The binder, an antibody Fv, covers a largely helical face of a DUF982 domain-containing protein from Phyllobacteriaceae. A small hydrophobic patch lies there between a charged loop and a helix bearing several acidic side chains. Every structure and effect described here comes from computational prediction, and none has been confirmed by experiment.

Target sequence: MAGEAAVQFSVSVWVRDGEIGVSPISTVEEALAFIKEWPVDKRGPLYFVASNSLESAVSKSIAADEARARFMDFCDEAGVLAEGRIAL

Starting design: VH: QVQLQESGPGLVAPSQSLSITCTVSGFHLTSQTRNWVRQPPGKGLEWLGMISPSGLTLYNSALKSRLSISKDNSKSQVFLKMNSLHTDDTARYYCARFMGPEIRYWGQGTTLTVSS VL: DIVLTQSPASLSASVGETVTITCRASGNDGYKRAWYQQKQGKSPQLLVYYNWSSADGVPSRFSGSGSGTQYSLKINSLQPEDFGSYYCQHASREQLTFGGGTKLEIK

Backbone model:
């Protein structure tokens, strides 16, 4: 935040935050904060791909929206992707 | 309801390539991760790889050089390709989603025999 | 890569007995773990998944437990329909691995 602007997704990712709520994740940094709290016992392969991709996007080694795609894959794996659930 | 149906060649000679198609049908259309698993006769399960909703592929590291997984969302199909077949590749090949309790579908599998 | 050592490889037990099947991972990464049942000639079915939650429709006599590199499936009060093969699964970083399997025969 201080000294550098957040790395924006072109489209927010909507995640579940409780029984009826959804929250937008709009930046790489927000996505990283979200996955840091994910329990170790619930981490699967797509968690690690997302974590690595988000770190790479912070360092600008890859585009923010590439990391967004990997984060969405993780959210689907974790069962917290709101947009994908609504489409079903 | 939701069905996963594998289709493949059945019998293939060594050194040739395998191509298996997994087709999803039913009223639940899903863009979710698809896994390939095989089971040699009388033996255990071996994960081959997966393709994610965004198209990311992950492979069993021991088989990675011979595997390719792809999909066509418009046809609800996922494809497994394996090159340089050995007789040890003889197995029943399953298409599956086994993450999460709400969607845990395995196809009935298709048998591949690799024989001269 | 993580290697799963599942024991025992085979087991005979009587209806009504309680059995325990154990899986040991070669490394402690604490990642998604699961148990599957496969009946003869059928596809595998999920029994218990990470956090030891039971899959929908699985009888309460099936329970998972464990921490670190070792985890177990317990089947209380065995029923005739419980015979078959059981597999543990472990997800490490970018790999999924199954145990070698346990064949459960009912006396």
């Amino acid at each position: 935040m201080a000294g550098e602007a957040a790395v924006q997704f072109s489209v927010s990712v909507w995640v579940r935050d409780g029984e009826i709520g959804v929250s937008p994740i709009s930046t790489v940094e927000e996505a990283l904060a979200f996955i840091k709290e994910w329990p170790v016992d619930k981490r699967g392969p797509l968690y690690f791909v997302a974590s690595n991709s988000l770190e790479s996007a912070v360092s600008k080694s890859i585009a923010a929206d590439e990391a967004r795609a990997r984060f969405m894959d993780f959210c689907d794996e974790a069962g917290v992707l709101a947009e994908g659930r609504i489409a079903l | 309801q939701v069905q996963l149906q594998e289709s493949g060649p059945g019998l293939v000679a060594p050194s040739q390539s395998l191509s298996i198609t997994c087709t999803v049908s039913g009223f639940h259309l899903t863009s979710q991760t698809r896994n390939w698993v095989r089971q040699p006769p009388g033996k255990g399960l071996e994960w081959l790889g997966m393709i994610s909703p965004s198209g990311l592929t992950l492979y069993n590291s021991a088989l990675k050089s011979r595997l390719s997984i792809s999909k066509d969302n418009s046809k609800s199909q996922v494809f497994l390709k394996m090159n340089s077949l050995h007789t040890d590749d003889t197995a029943r090949y399953y298409c599956a989603r086994f993450m999460g309790p709400e969607i845990r579908y395995w196809g009935q599998g298709t048998t591949l025999t690799v024989s001269s | 890569d993580i290697v799963l050592t599942q024991s025992p490889a085979s087991l005979s037990a009587s209806v009504g007995e309680t059995v325990t099947i154990t899986c040991r991972a070669s490394g402690n990464d604490g990642y998604k773990r699961a148990w599957y049942q496969q009946k003869q000639g059928k596809s595998p079915q999920l029994l218990v998944y990470y956090n030891w939650s039971s899959a929908d429709g699985v009888p309460s006599r099936f329970s998972g437990s464990g921490s670190g590199t070792q985890y177990s499936l317990k089947i209380n009060s065995l029923q005739p329909e419980d015979f078959g093969s059981y597999y543990c699964q472990h997800a490490s970083r970018e790999q999924l691995t199954f145990g070698g399997g346990t064949k459960l025969e009912i006396k």

Numbering runs sequentially along each chain rather than following an antibody scheme. Binder residues are marked HC (heavy chain) or LC (light chain), and unmarked residues belong to the target. Each trial modifies the incumbent, the best design so far, and is compared with it.

## Trial 1

Where HC S52Y and LC G30D are made, predicted affinity drops steeply, and no reliable pose emerges. In the incumbent, HC Ser52 in CDR-H2 rests against Leu46 and hydrogen-bonds to Asp73, while LC Gly30 in CDR-L1 pairs backbones with Asp41. Tyrosine may be too bulky, or the new aspartate may repel Asp41. The starting design stays.

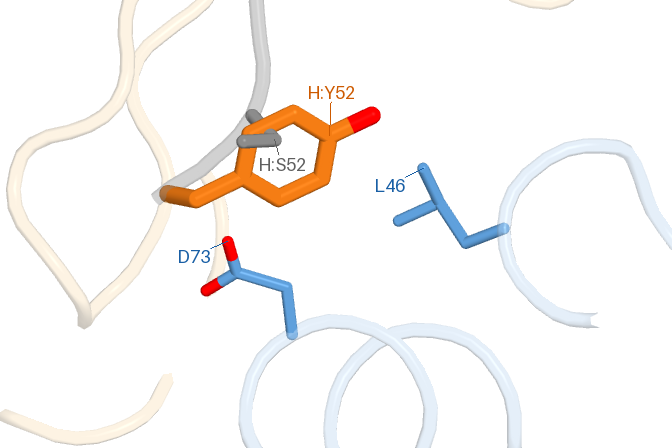
HC S52Y beside Leu46 and Asp73, with the old side chain gray, the new one orange and target residues blue. The close-ups each come from a single predicted structure, whose polar contacts are dashed; the text follows the consensus of the predictions, so the two can differ.

## Trial 2

HC L29Y, HC L56K and LC K32L together are predicted to be very unfavorable for binding, leaving the pose uncertain. HC Leu29 has no steady contact, but HC Leu56 lies against Val49 and Arg70, and LC Lys32 against Lys42. A lysine beside Arg70 could be repelled. None is kept.

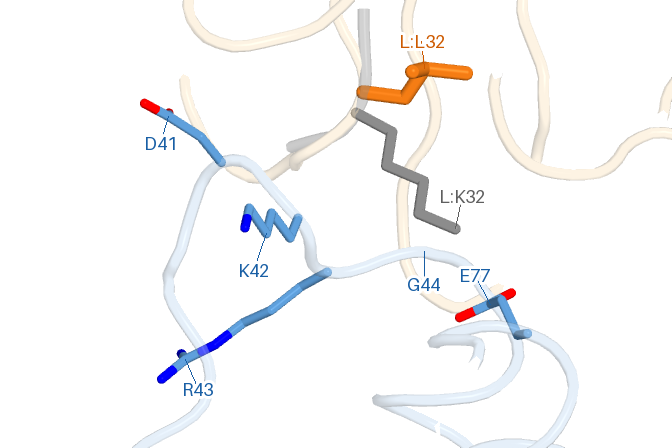
LC K32L, overlaid on the earlier pose, near Asp41, Lys42, Arg43 and Glu77.

## Trial 3

For HC S52T with LC Y31H, the computed call is strongly unfavorable, with no dependable pose. Threonine keeps a hydroxyl but adds a branch near Leu46 and Asp73. Histidine shrinks the ring that LC Tyr31 lays against Val40, Arg43 and Phe48. Either could spoil the fit, and both are dropped.

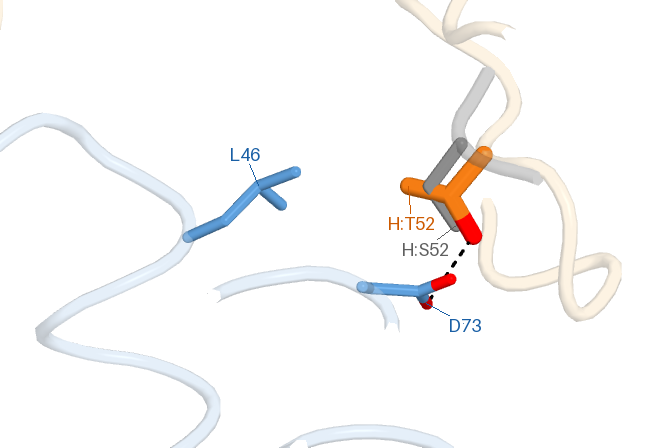
HC S52T beside Leu46 and Asp73.

## Trial 4

The HC P53N, LC Y31D variant's predicted grip is much looser, and its placement is unresolved. HC Pro53 sits against Asp73 and Asp76, and asparagine removes its backbone constraint. Aspartate replaces an aromatic ring with a charge that probably suits Val40 and Phe48 poorly. The incumbent stands.

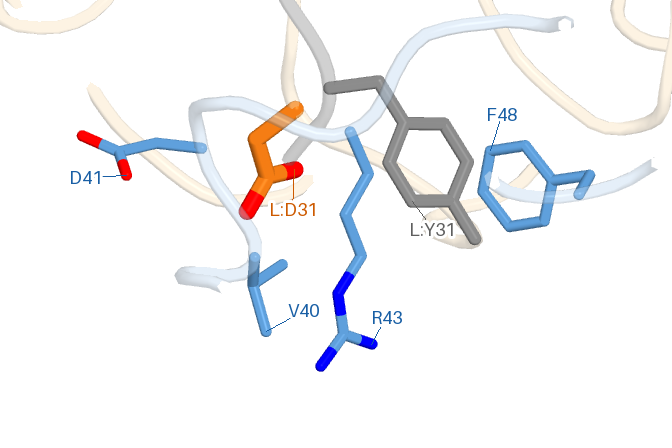
LC Y31D with Val40, Asp41, Arg43 and Phe48.

## Trial 5

The variant with HC L56N, LC D29N and LC S92F is predicted to bind far worse, without a trustworthy pose. Asparagine offers Val49 and Arg70 less nonpolar surface than HC Leu56 does. LC Asp29 only grazes Val40, and LC Ser92 grazes Pro45, where phenylalanine may not fit. All are discarded.

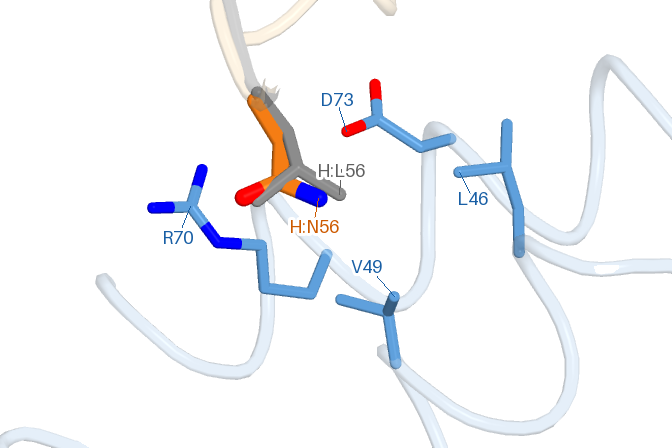
HC L56N with Leu46, Val49, Arg70 and Asp73.

## Trial 6

The likely effect of HC S54E, LC D29W and LC R33W is much weaker binding, and the model settles on no pose. HC Ser54 touches Ala69 and hydrogen-bonds to Arg70 and Asp73, so glutamate could crowd the site and repel Asp73. The tryptophans add bulk where there was little or no contact. None carries forward.

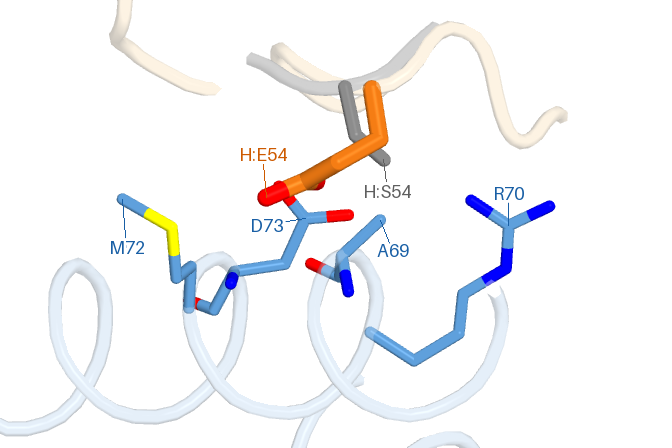
HC S54E, overlaid on the earlier pose, near Ala69, Arg70 and Asp73.

## Trial 7

Where HC T33F and LC R33K are made, modelled affinity falls sharply and the pose is in doubt. HC Thr33 in CDR-H1 brushes Leu46 and Asp76, perhaps leaving no room for a ring. LC Arg33 has no steady contact, so any effect there may be indirect. The starting design remains the incumbent.

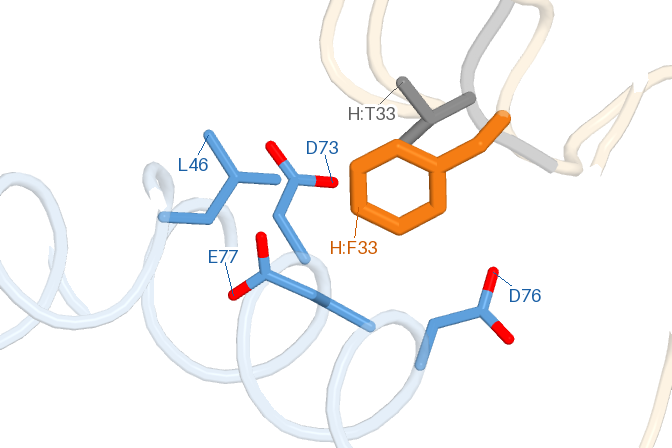
HC T33F with Leu46, Asp73, Asp76 and Glu77.

## Trial 8

HC S52P is predicted to be favorable for binding. Proline gives up the serine's hydrogen bond to Asp73 but still nestles against Leu46 and Asp73, and HC Leu58 now reaches Pro45 and Leu46. The compact ring may steady CDR-H2 over the hydrophobic patch. This variant becomes the incumbent.

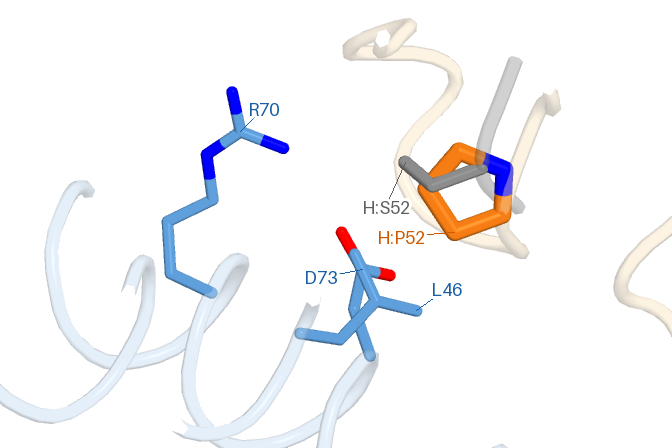
HC S52P with Leu46, Arg70 and Asp73.

## Trial 9

For LC K32R with LC R93E, the computed call is favorable. LC Lys32 touches Lys42 and hydrogen-bonds to the Glu77 backbone. Arginine keeps the Lys42 contact, forms a salt bridge with Glu77, and shifts the backbone pairing from Asp41 to Arg43. In CDR-L3, LC Glu93 settles against Phe48, which LC Arg93 only skims in the incumbent. Either could account for the gain, and both are kept.

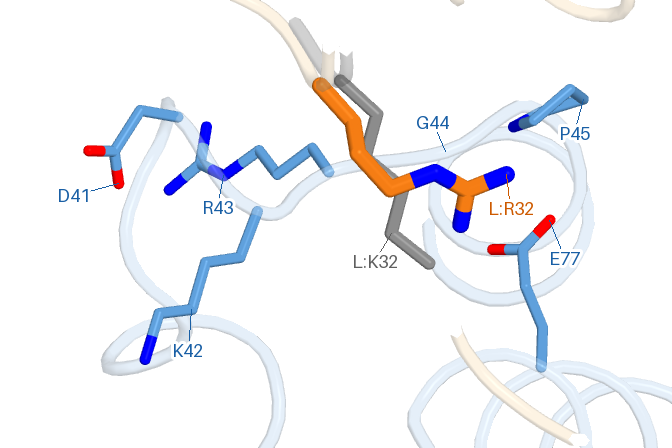
LC K32R with Asp41, Lys42, Arg43 and Glu77.

## Trial 10

The HC P52L, HC P53H, LC E93T variant's predicted grip is far looser, with no credible pose. Larger, less constrained residues replace both prolines along Leu46, Asp73 and Asp76, possibly distorting CDR-H2. Threonine also shortens the side chain facing Phe48. The incumbent holds.

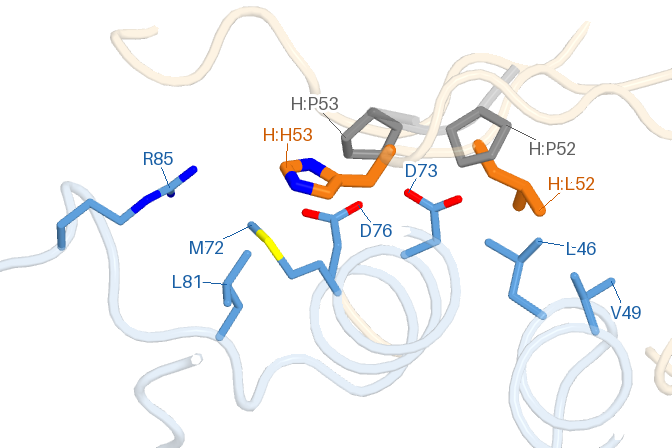
HC P52L and HC P53H, overlaid on the earlier pose, near Leu46, Asp73 and Asp76.

## Trial 11

The variant with HC Q32H, HC F98S and HC P101N is predicted to bind better. HC His32 turns a faint contact with Asp76 into a hydrogen bond. In CDR-H3, HC Ser98 hydrogen-bonds to Glu77, where phenylalanine had no steady contact. HC Asn101 bonds to the Lys42 backbone and, through its own backbone, to Glu77, which proline only grazed and cannot donate to.

These polar gains seem to outweigh the costs: HC Thr33 trades its bonds to Asp76 for contact with Leu46, and HC Pro53 leaves Asp73. All three substitutions enter the incumbent.

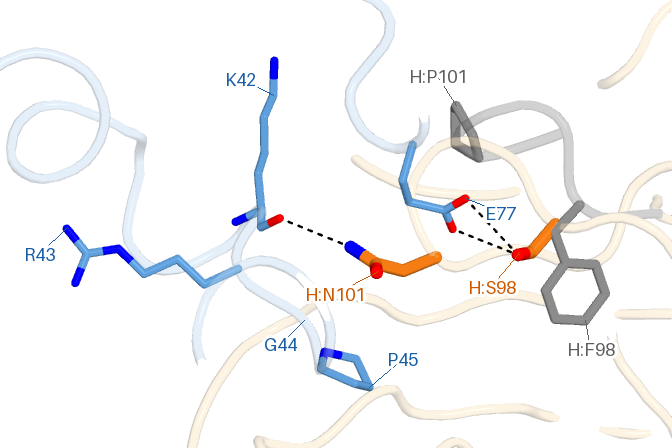
HC P101N and HC F98S with Lys42, Arg43 and Glu77, the old binder overlaid on the new pose.

## Trial 12

The likely effect of LC Y50H is that binding gets neither stronger nor weaker. Histidine in CDR-L2 touches Lys42, while the tyrosine has no steady contact in the incumbent's model. That peripheral contact apparently adds little, and tyrosine stays.

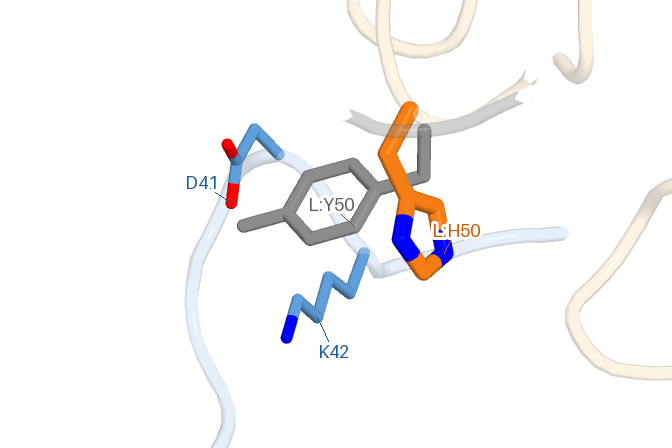
LC Y50H near Asp41 and Lys42.

## Trial 13

Where HC S31R and HC S98A are made, predicted affinity declines. HC Ser31 only brushes Asp76, whereas arginine forms a salt bridge with Glu83. Alanine loses the serine's hydrogen bond to Glu77, though the HC Gly100 backbone gains one. The missing hydroxyl is a plausible cause, and the pair is set aside.

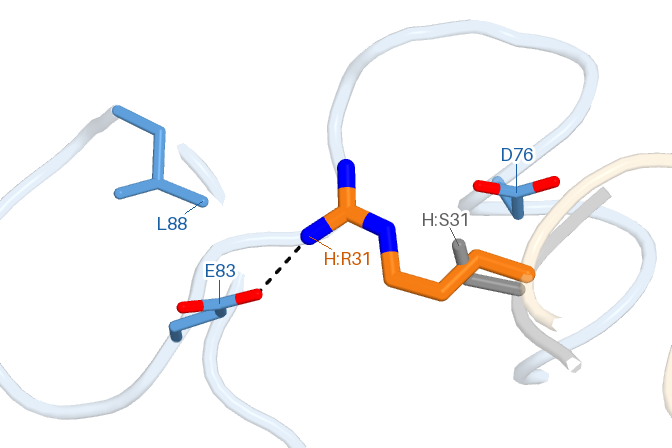
HC S31R with Asp76 and Glu83.

## Trial 14

HC S31R with HC L56Y is predicted to be favorable for binding. Arginine now forms salt bridges with both Asp76 and Glu83, and the HC His32 backbone gains a bond to Asp76. Tyrosine spans Val49 and Arg70, where the incumbent's leucine reaches only Arg70. The contrast with trial 13 hints that HC Ser98 matters, but neither substitution here is tested alone. Both are adopted.

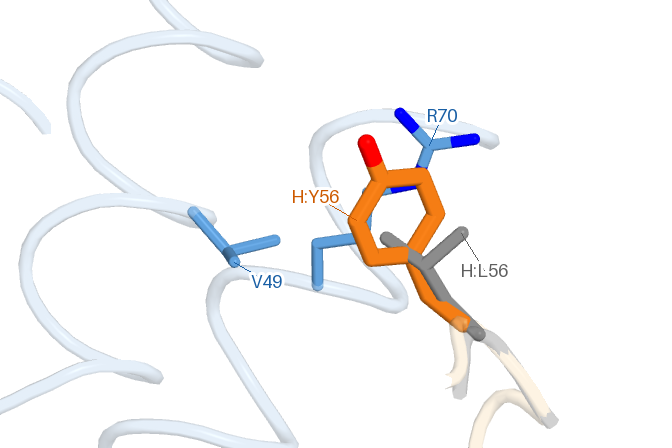
HC L56Y with Val49 and Arg70.

## Trial 15

For HC P52S with HC M99F, the computed call is strongly unfavorable. Serine restores the hydrogen bond to Asp73, and HC Ser54 gains one to Arg70, but phenylalanine loses the methionine's slight touch on Glu77. HC Thr33 parts from Leu46, HC Leu58 from Pro45, and HC Ser98 loses its Glu77 bond. Those wider losses may explain the drop, and the incumbent stays.

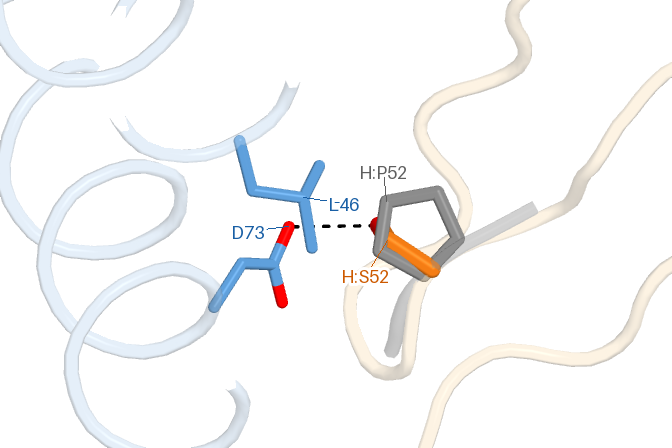
HC P52S beside Leu46 and Asp73.

## Trial 16

The HC P52S, HC G100Q variant's predicted grip is about as tight as before. The bonds from HC Ser52 to Asp73 and HC Ser54 to Arg70 return, and HC Pro53 regains Asp73. Glutamine keeps the glycine's backbone bond to Glu77 and adds contact with Ala78. Serine is thus tolerable in this combination, but neither substitution is kept.

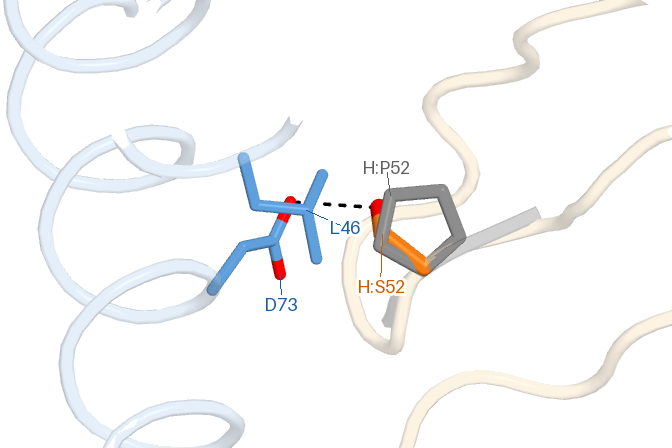
HC P52S with Leu46 and Asp73.

## Trial 17

The variant with HC M99F and LC S92G is predicted to bind about as well. Phenylalanine leaves Glu77 for Gly79, and glycine, like the serine, skims Gly44 and Pro45, adding a faint touch on Phe48. Both substitutions from trial 15 are therefore tolerated with other partners, suggesting that their pairing causes that loss. The incumbent is unchanged.

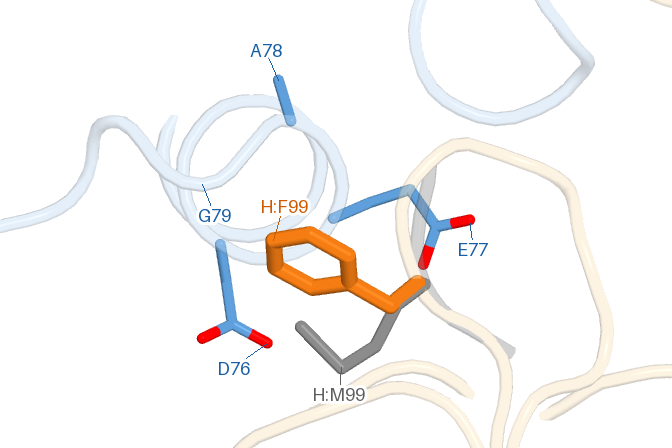
HC M99F near Glu77, Ala78 and Gly79.

## Trial 18

The likely effect of HC S54T is little change in binding. Threonine preserves the serine's contact with Ala69 and hydrogen bonds to Asp73, and adds a bond to Arg70. HC Arg31 also reaches the Leu81 backbone, and HC Pro53 meets Asp76. The contacts do not explain why these additions bring no gain. Serine stays.

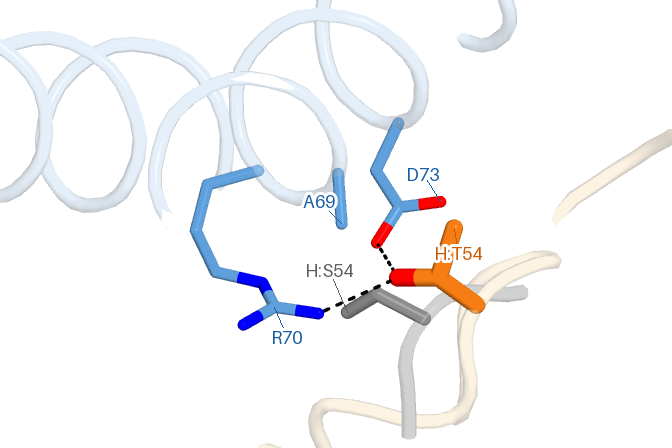
HC S54T with Ala69, Arg70 and Asp73.

## What the target wants

The best design comes from trial 14, with a confidently modelled interface and far better predicted binding than the start. It carries HC S31R, Q32H, S52P, L56Y, F98S and P101N, plus LC K32R and R93E.

Final design: VH: QVQLQESGPGLVAPSQSLSITCTVSGFHLTRHTRNWVRQPPGKGLEWLGMIPPSGYTLYNSALKSRLSISKDNSKSQVFLKMNSLHTDDTARYYCARSMGNEIRYWGQGTTLTVSS VL: DIVLTQSPASLSASVGETVTITCRASGNDGYRRAWYQQKQGKSPQLLVYYNWSSADGVPSRFSGSGSGTQYSLKINSLQPEDFGSYYCQHASEEQLTFGGGTKLEIK

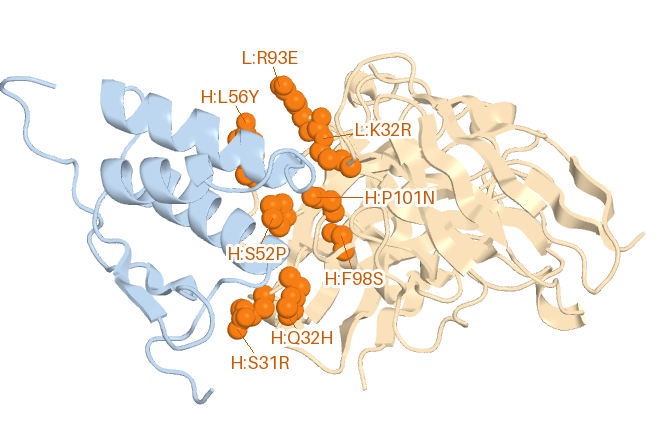
The final complex, with the target pale blue, the binder pale orange and side chains that differ from the start as orange spheres.

The predictions favor nonpolar cover for Pro45, Leu46 and Val49, supplied by HC Met50, Pro52, Tyr56 and Leu58 and by LC Leu96. Along the acidic side they favor positive charge and hydrogen-bond donors: HC Arg31 for Asp76 and Glu83, HC His32 for Asp76, serine or threonine at HC 54 for Asp73, and HC Ser98 with the backbones of HC Gly100 and Asn101 for Glu77. LC Glu93 lies against Phe48, while LC Tyr31 and Arg32 hold the loop from Asp41 to Arg43. The LC Arg32 salt bridge to Glu77 is absent from the final model and may be dispensable.

The predictions disfavor bulk at HC 33 and 52, an acid at HC 54, lysine or asparagine at HC 56, loss of the HC 98 hydroxyl or the LC 31 tyrosine, and HC P52S paired with HC M99F. All these warnings come from combined substitutions, so blame for any single one is tentative. Only HC S52P improves predicted binding in isolation.